Client: My target is a ChrR-like cupin domain-containing protein: MRKPELEFHLPDAPWTAPPAAGPGVEERVLAEDPERGCRTALVRWAPGTDTSDQGVARHDFWEEVYLVEGTLHDLTLNQTFTTGMYACRPPNMPHGPWTTETGVTMLVITYP

My starting design is this 70-residue minibinder: ESRAAKRARLERQLADVQAKLKKLRKANAARRASGKGSPEERAEATRRYKSNVQPLFKENDYLRRELAEL

Folding the sequences together gives this model.
């Protein structure tokens, strides 16, 4: 199934907590095509979220992230990123792990 | 150094780094949960934690990469 045809609208999908994500992580899927592996979602992390038990992440798909609101700290780089910043991660790019003192909301787009 | 010996060495080094990280994360989580300290003391403790774990996360990623290339 391809991503749907969607004009500007207020998303009404519920925030859900994926089982594999640690506590404080929720997502709202905006559009997806599971057969092609394409997904666009809002992801939010509660204040105090820390993904250090997951280590440095790598995955075999593209990931683009726009920071809609809040801050995100990369524990490997020891750098804090904030609202308005953008990342484009090709397959296997190392990133994280992360903390957020304020919480953060991100627009996350993933595809092969 | 043989491929088998190198793998064993990297695995030991990785386990050591992961043990250090686990100890630091546990201590930091307990400190944060306690709520102890002034806002300034808590900010300093957070900065110190971030500084202490940074080299360990770098080493962890390096070791994982080396193992994947064997």

How does it sit on the target?

Consultant: It has two helices joined by a loop, and no reliable placement on the target. All structures and binding changes here are computed predictions, not measurements.

Client: The start is our parent sequence, then. Does Q54->R + F57->A in the binder weaken or strengthen binding?

Consultant: It weakens predicted binding. The second helix gains a positive charge and loses an aromatic ring, but neither version has a dependable pose, so contacts cannot explain the drop.

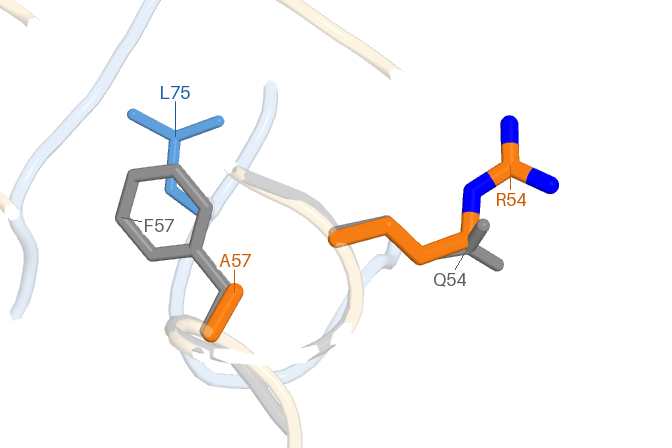
Q54->R + F57->A near target L75, binders overlaid, with old side chains gray, new ones orange and target residues blue. In every panel, a dashed line is a polar contact in that particular model; the text counts only contacts that most of the models share.

Client: Tell me whether R25->T + V53->N binds better or worse than the parent sequence.

Consultant: Worse, by prediction. The first helix loses a long, charged side chain, and a hydrophobic spot on the second turns polar. Placement remains uncertain.

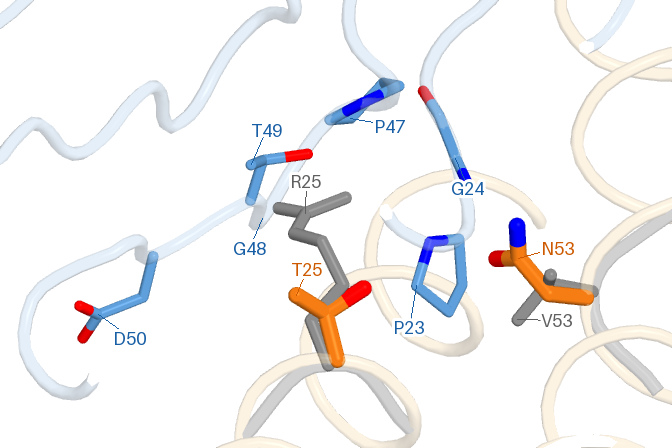
R25->T + V53->N in overlay, with target P23, G24 and P47 to D50.

Client: Is the Q54->Y + F57->L candidate a stronger binder?

Consultant: No, it is modelled as weaker. The second helix gains a ring at 54 and loses one at 57, without settling on the target.

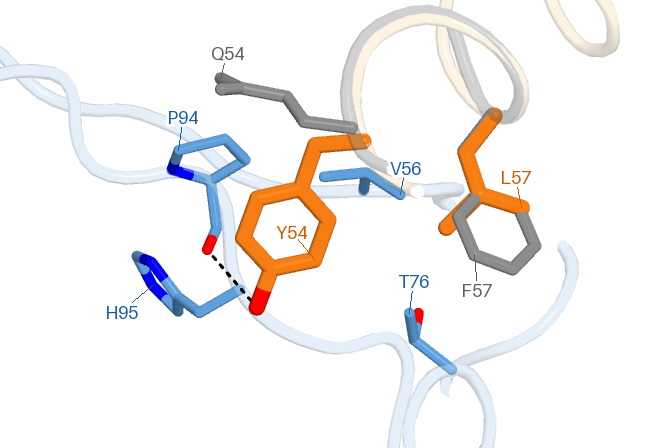
Q54->Y + F57->L in overlay, with target V56, T76, P94 and H95.

Client: Does T46->H + R64->F weaken or strengthen binding?

Consultant: It weakens computed binding. Both swaps put rings on the second helix, one replacing a charge, and there are still no trustworthy contacts to interpret.

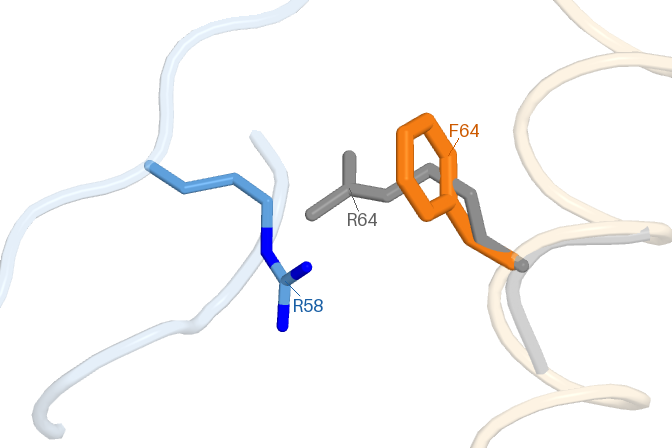
R64->F in overlay, with target R58.

Client: Tell me whether V53->F + R64->W leaves binding better or worse.

Consultant: Worse, the prediction says. Large aromatics can bury plenty of surface when a pocket fits them, but these two on the second helix yield no clear docking position.

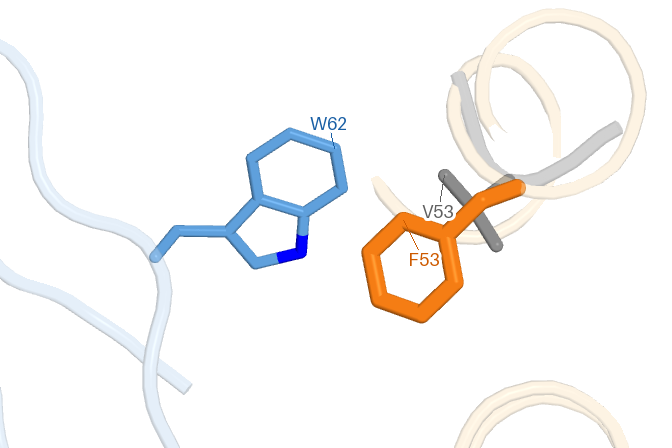
V53->F in overlay, with target W62.

Client: Is T46->K + K58->Q stronger than the parent sequence?

Consultant: No, it is expected to be weaker. The pair moves a positive charge toward the beginning of the second helix, and the pose stays unresolved. The start remains the parent sequence.

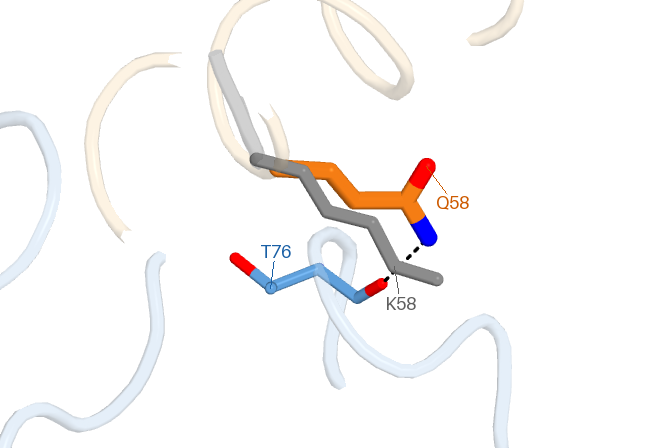
K58->Q with target T76.

Client: Does Q54->S weaken or strengthen binding?

Consultant: It greatly strengthens predicted binding. The previously unplaced binder now has a defined pose, with its S54, on the second helix, hydrogen bonding to the backbone of target T76. Serine holds its hydroxyl close to the helix, which probably lets the helix approach this target loop more closely than glutamine allows. This becomes the parent sequence.

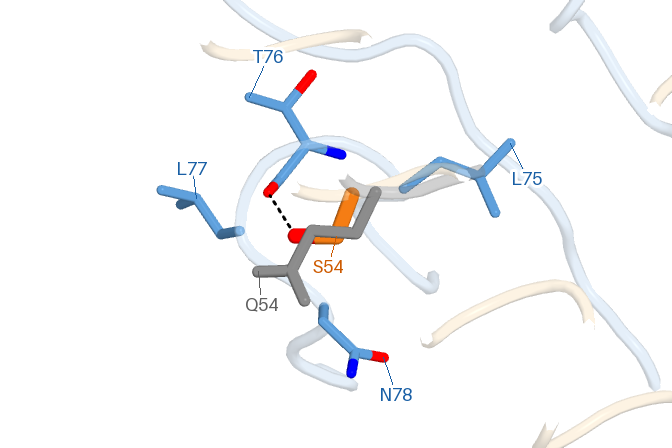
Q54->S with target L75, T76, L77 and N78.

Client: Tell me whether L24->A binds better or worse than that.

Consultant: Neither; predicted binding looks about equal. Neither leucine nor alanine keeps contact with the target from this first-helix position, so the extra bulk seems dispensable for the interface. The parent sequence keeps L24.

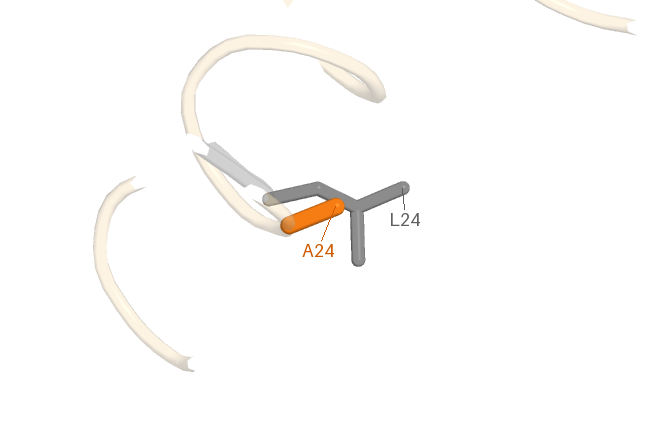
L24->A, with no target residue close enough to draw.

Client: Is the R65->N candidate a stronger binder?

Consultant: No, it is modelled as about equivalent. Binder R65, late in the second helix, lies near the similarly positive target R58, which asparagine only grazes. Any relief of repulsion may be offset by lost contact. R65 stays.

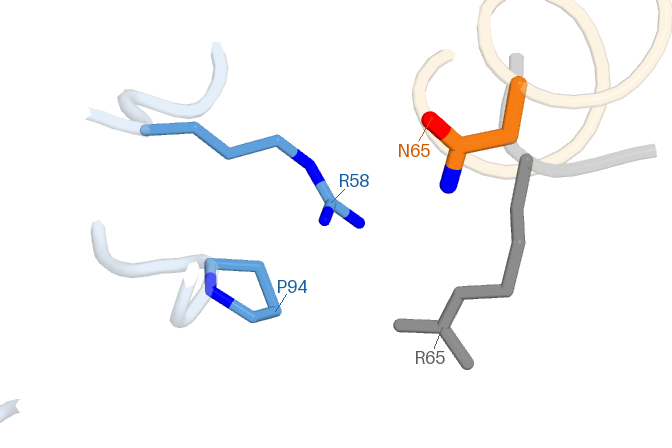
R65->N with target R58 and P94.

Client: Does Y49->I + S51->Y weaken or strengthen binding?

Consultant: It sharply weakens computed binding. On the second helix, binder Y49 only brushes target S52 and L75, and binder S51 brushes target N78, yet the candidate loses its defined pose. Such light contacts don't explain that. The new tyrosine might crowd the interface, or the old one might support the binder's fold.

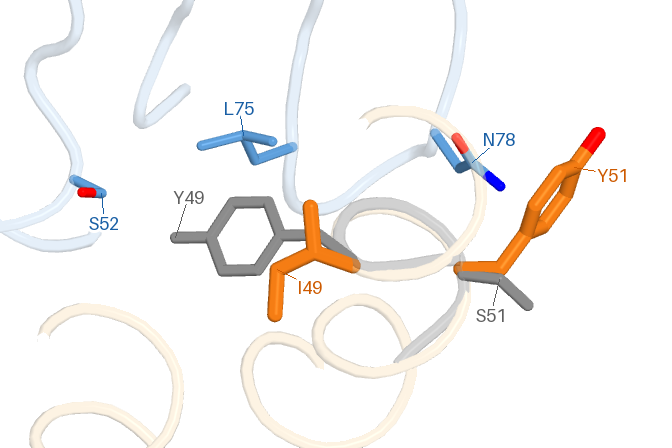
Y49->I + S51->Y in overlay, with target S52, L75 and N78.

Client: Tell me whether S54->N leaves binding better or worse.

Consultant: Far worse, by prediction. Serine's hydrogen bond to the target T76 backbone gives way to an uncertain placement. Asparagine can also form hydrogen bonds, so polarity alone appears insufficient; size and geometry probably matter.

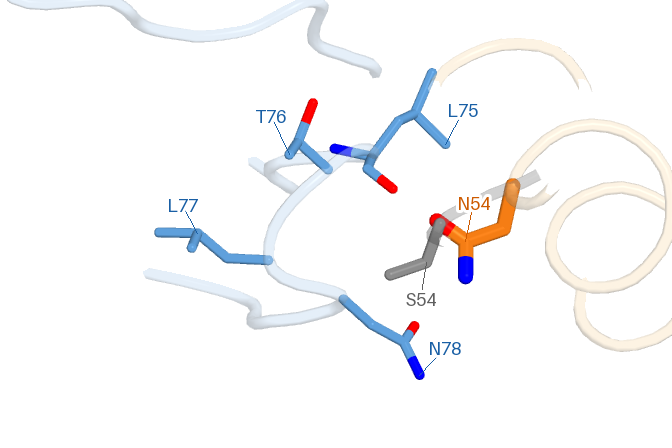
S54->N with target L75 to N78.

Client: Is V53->W + D61->W stronger than the parent sequence?

Consultant: No, it is predicted to be much weaker. From the second helix, binder V53 rests against target L75, while binder D61 meets target V56 and forms a salt bridge with target R58. With two tryptophans, no reliable pose remains. Crowding, the lost charge pair or both could be responsible.

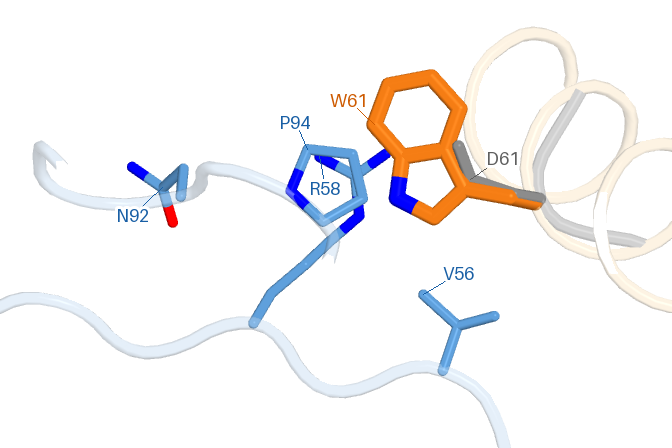
D61->W in overlay, with target V56, R58, N92 and P94.

Client: Does R25->M + R32->M weaken or strengthen binding?

Consultant: It greatly weakens modelled binding. On the first helix, binder R25 lies against target S52 and D53, and binder R32 skims target G48 and D50. With methionines, the placement becomes uncertain. They are long but uncharged, which suggests this acidic patch favors a positive partner, though the two swaps cannot be separated here.

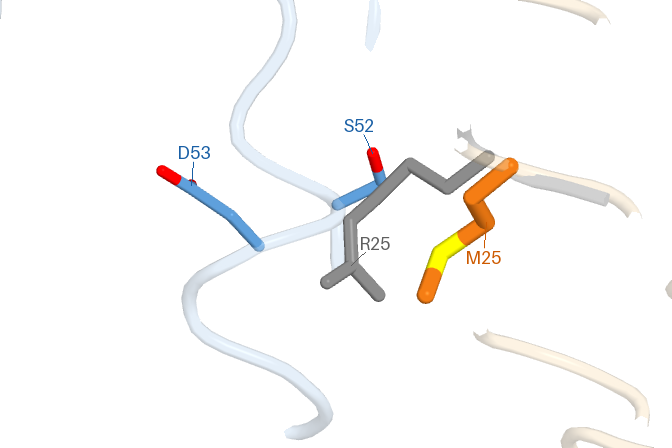
R25->M in overlay, with target S52 and D53.

Client: Tell me whether S54->W binds better or worse.

Consultant: Much worse, as computed. The hydroxyl that bonds to the target T76 backbone is gone, and so is the defined pose. Tryptophan's double ring is probably too big for so close an approach.

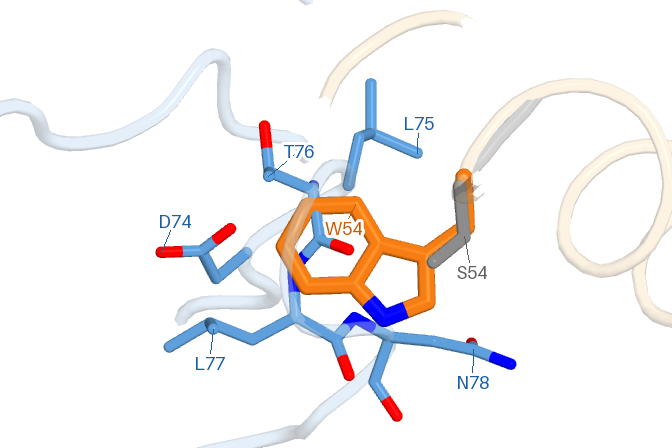
S54->W in overlay, with target D74 to N78.

Client: Is the K36->E + N60->H candidate a stronger binder?

Consultant: Yes, it is predicted to be stronger. Binder position 36 is in the loop and 60 in the second helix, and neither holds a lasting target contact before or after. Contacts don't explain the gain, which might reflect a change in overall charge or shape. Both swaps join S54 in the parent sequence.

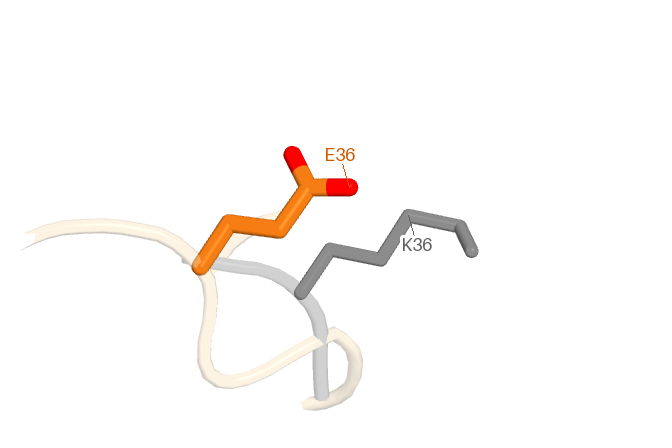
K36->E, with no target residue close enough to draw.

Client: Does R25->N + K58->Q weaken or strengthen binding?

Consultant: It severely weakens expected binding. Binder R25 leans on target S52 and D53, and binder K58 on target T76, so both helices are affected. The shorter, neutral replacements leave no dependable pose, perhaps for lack of reach or charge. Losing R25 again accompanies a drop, though again alongside another swap.

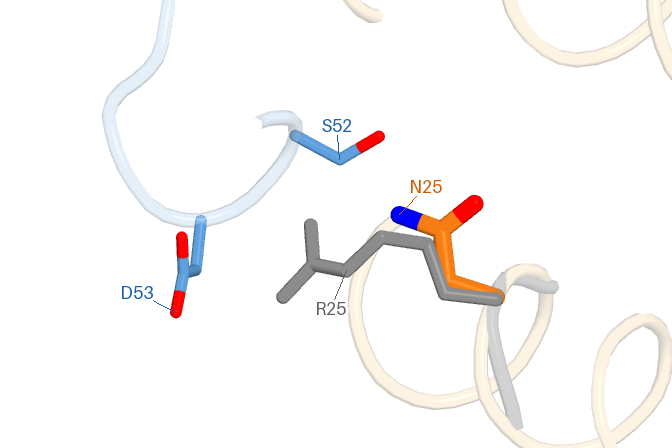
R25->N in overlay, with target S52 and D53.

Client: Tell me whether F57->N leaves binding better or worse.

Consultant: Far worse, in the prediction. Binder F57, about a helical turn from S54, nestles against target S52, L75, T76 and P97. With asparagine, the binder has no settled position. A small polar amide probably cannot replace the broad nonpolar surface that the ring offers the leucine and proline.

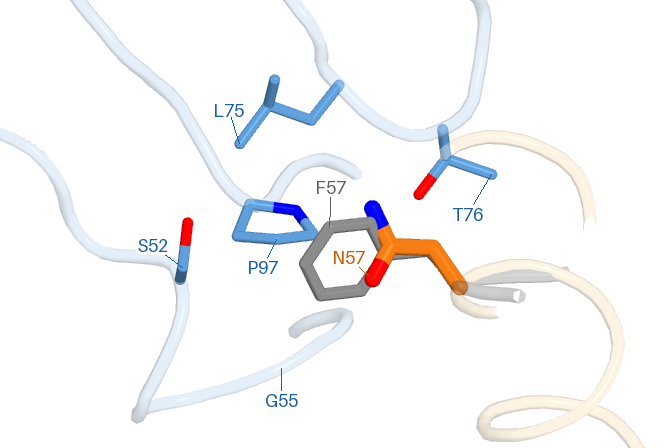
F57->N in overlay, with target S52, G55, L75, T76 and P97.

Client: Is K23->A + R32->K stronger than the parent sequence?

Consultant: Yes, it is modelled as stronger. Both sites are on the first helix, and position 23 has no persistent target contact either way. In the current parent sequence, binder R32 forms a salt bridge with target E101, whereas lysine keeps no regular contact. That bridge therefore seems dispensable, and contacts don't account for the gain. Alanine's preference for helices might help, but neither swap can be credited alone. Both are carried forward.

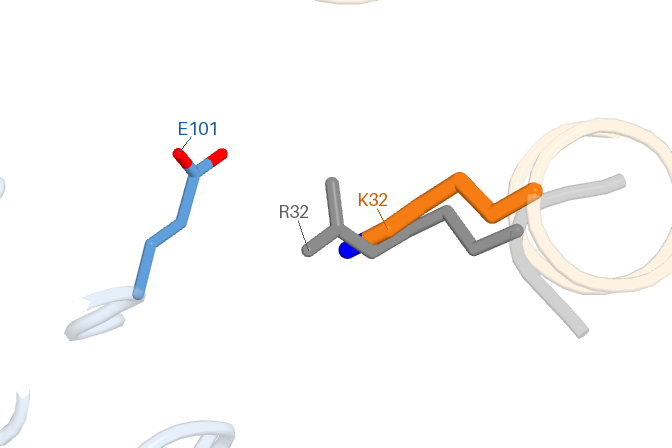
R32->K with target E101.

Client: Does S54->E weaken or strengthen binding?

Consultant: It sharply weakens predicted binding. The candidate loses serine's bond to the target T76 backbone and cannot be placed reliably. Glutamate is longer and, when charged, cannot donate a hydrogen bond. Since neutral glutamine, asparagine and tryptophan also fare poorly here, size is the likeliest shared problem. S54 stays.

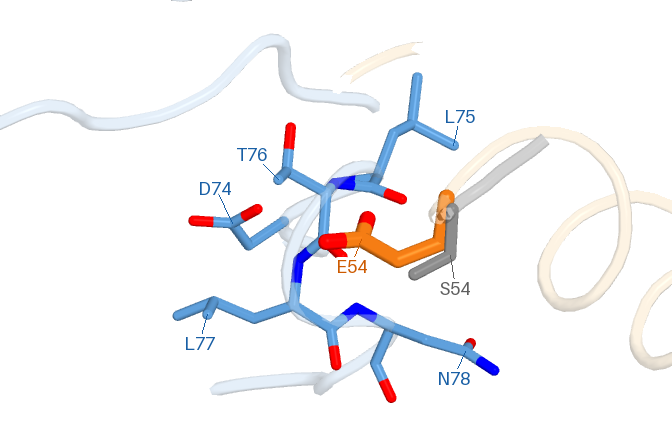
S54->E in overlay, with target D74 to N78.

Client: Which design comes out best overall?

Consultant: The one carrying K23->A + R32->K + K36->E + Q54->S + N60->H. It has a confidently modelled interface and is predicted to bind far better than the start.

Its sequence is: ESRAAKRARLERQLADVQAKLKALRKANAARKASGEGSPEERAEATRRYKSNVSPLFKEHDYLRRELAEL

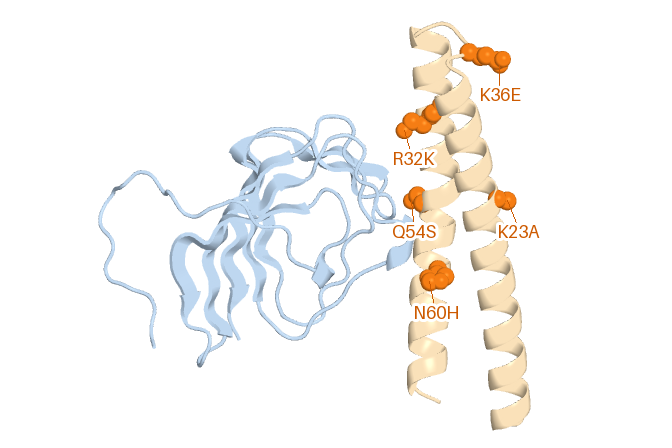
The whole final complex, with the target pale blue, the binder pale orange and side chains that differ from the start as orange spheres.

Client: What does this target want from a binder?

Consultant: The predictions favor a helix lying close to the target loop around L75 and T76. Single swaps give the clearest evidence for two binder positions: a small serine at 54, bonding to the target T76 backbone, and a hydrophobic ring at 57, covering target S52, L75, T76 and P97.

Around that center, they favor complementary charges. In the final model, binder R25 forms salt bridges with target D50 and D53, and binder D61 pairs with target R58. Long binder side chains complete the rim: K50 against target H73, K58 against target T76, R64 hydrogen bonding to the target V56 backbone, and R65 against target R58 despite the like charge. Support for these is less direct, coming from paired swaps or the structure alone, and R65 appears replaceable.

The predictions argue against anything larger than serine at binder position 54, a small polar residue at 57, and combinations that neutralize R25 or D61 or put bulky aromatics at 51 or 53. They also favor some changes away from the contact face, so those positions are worth exploring with the center kept intact.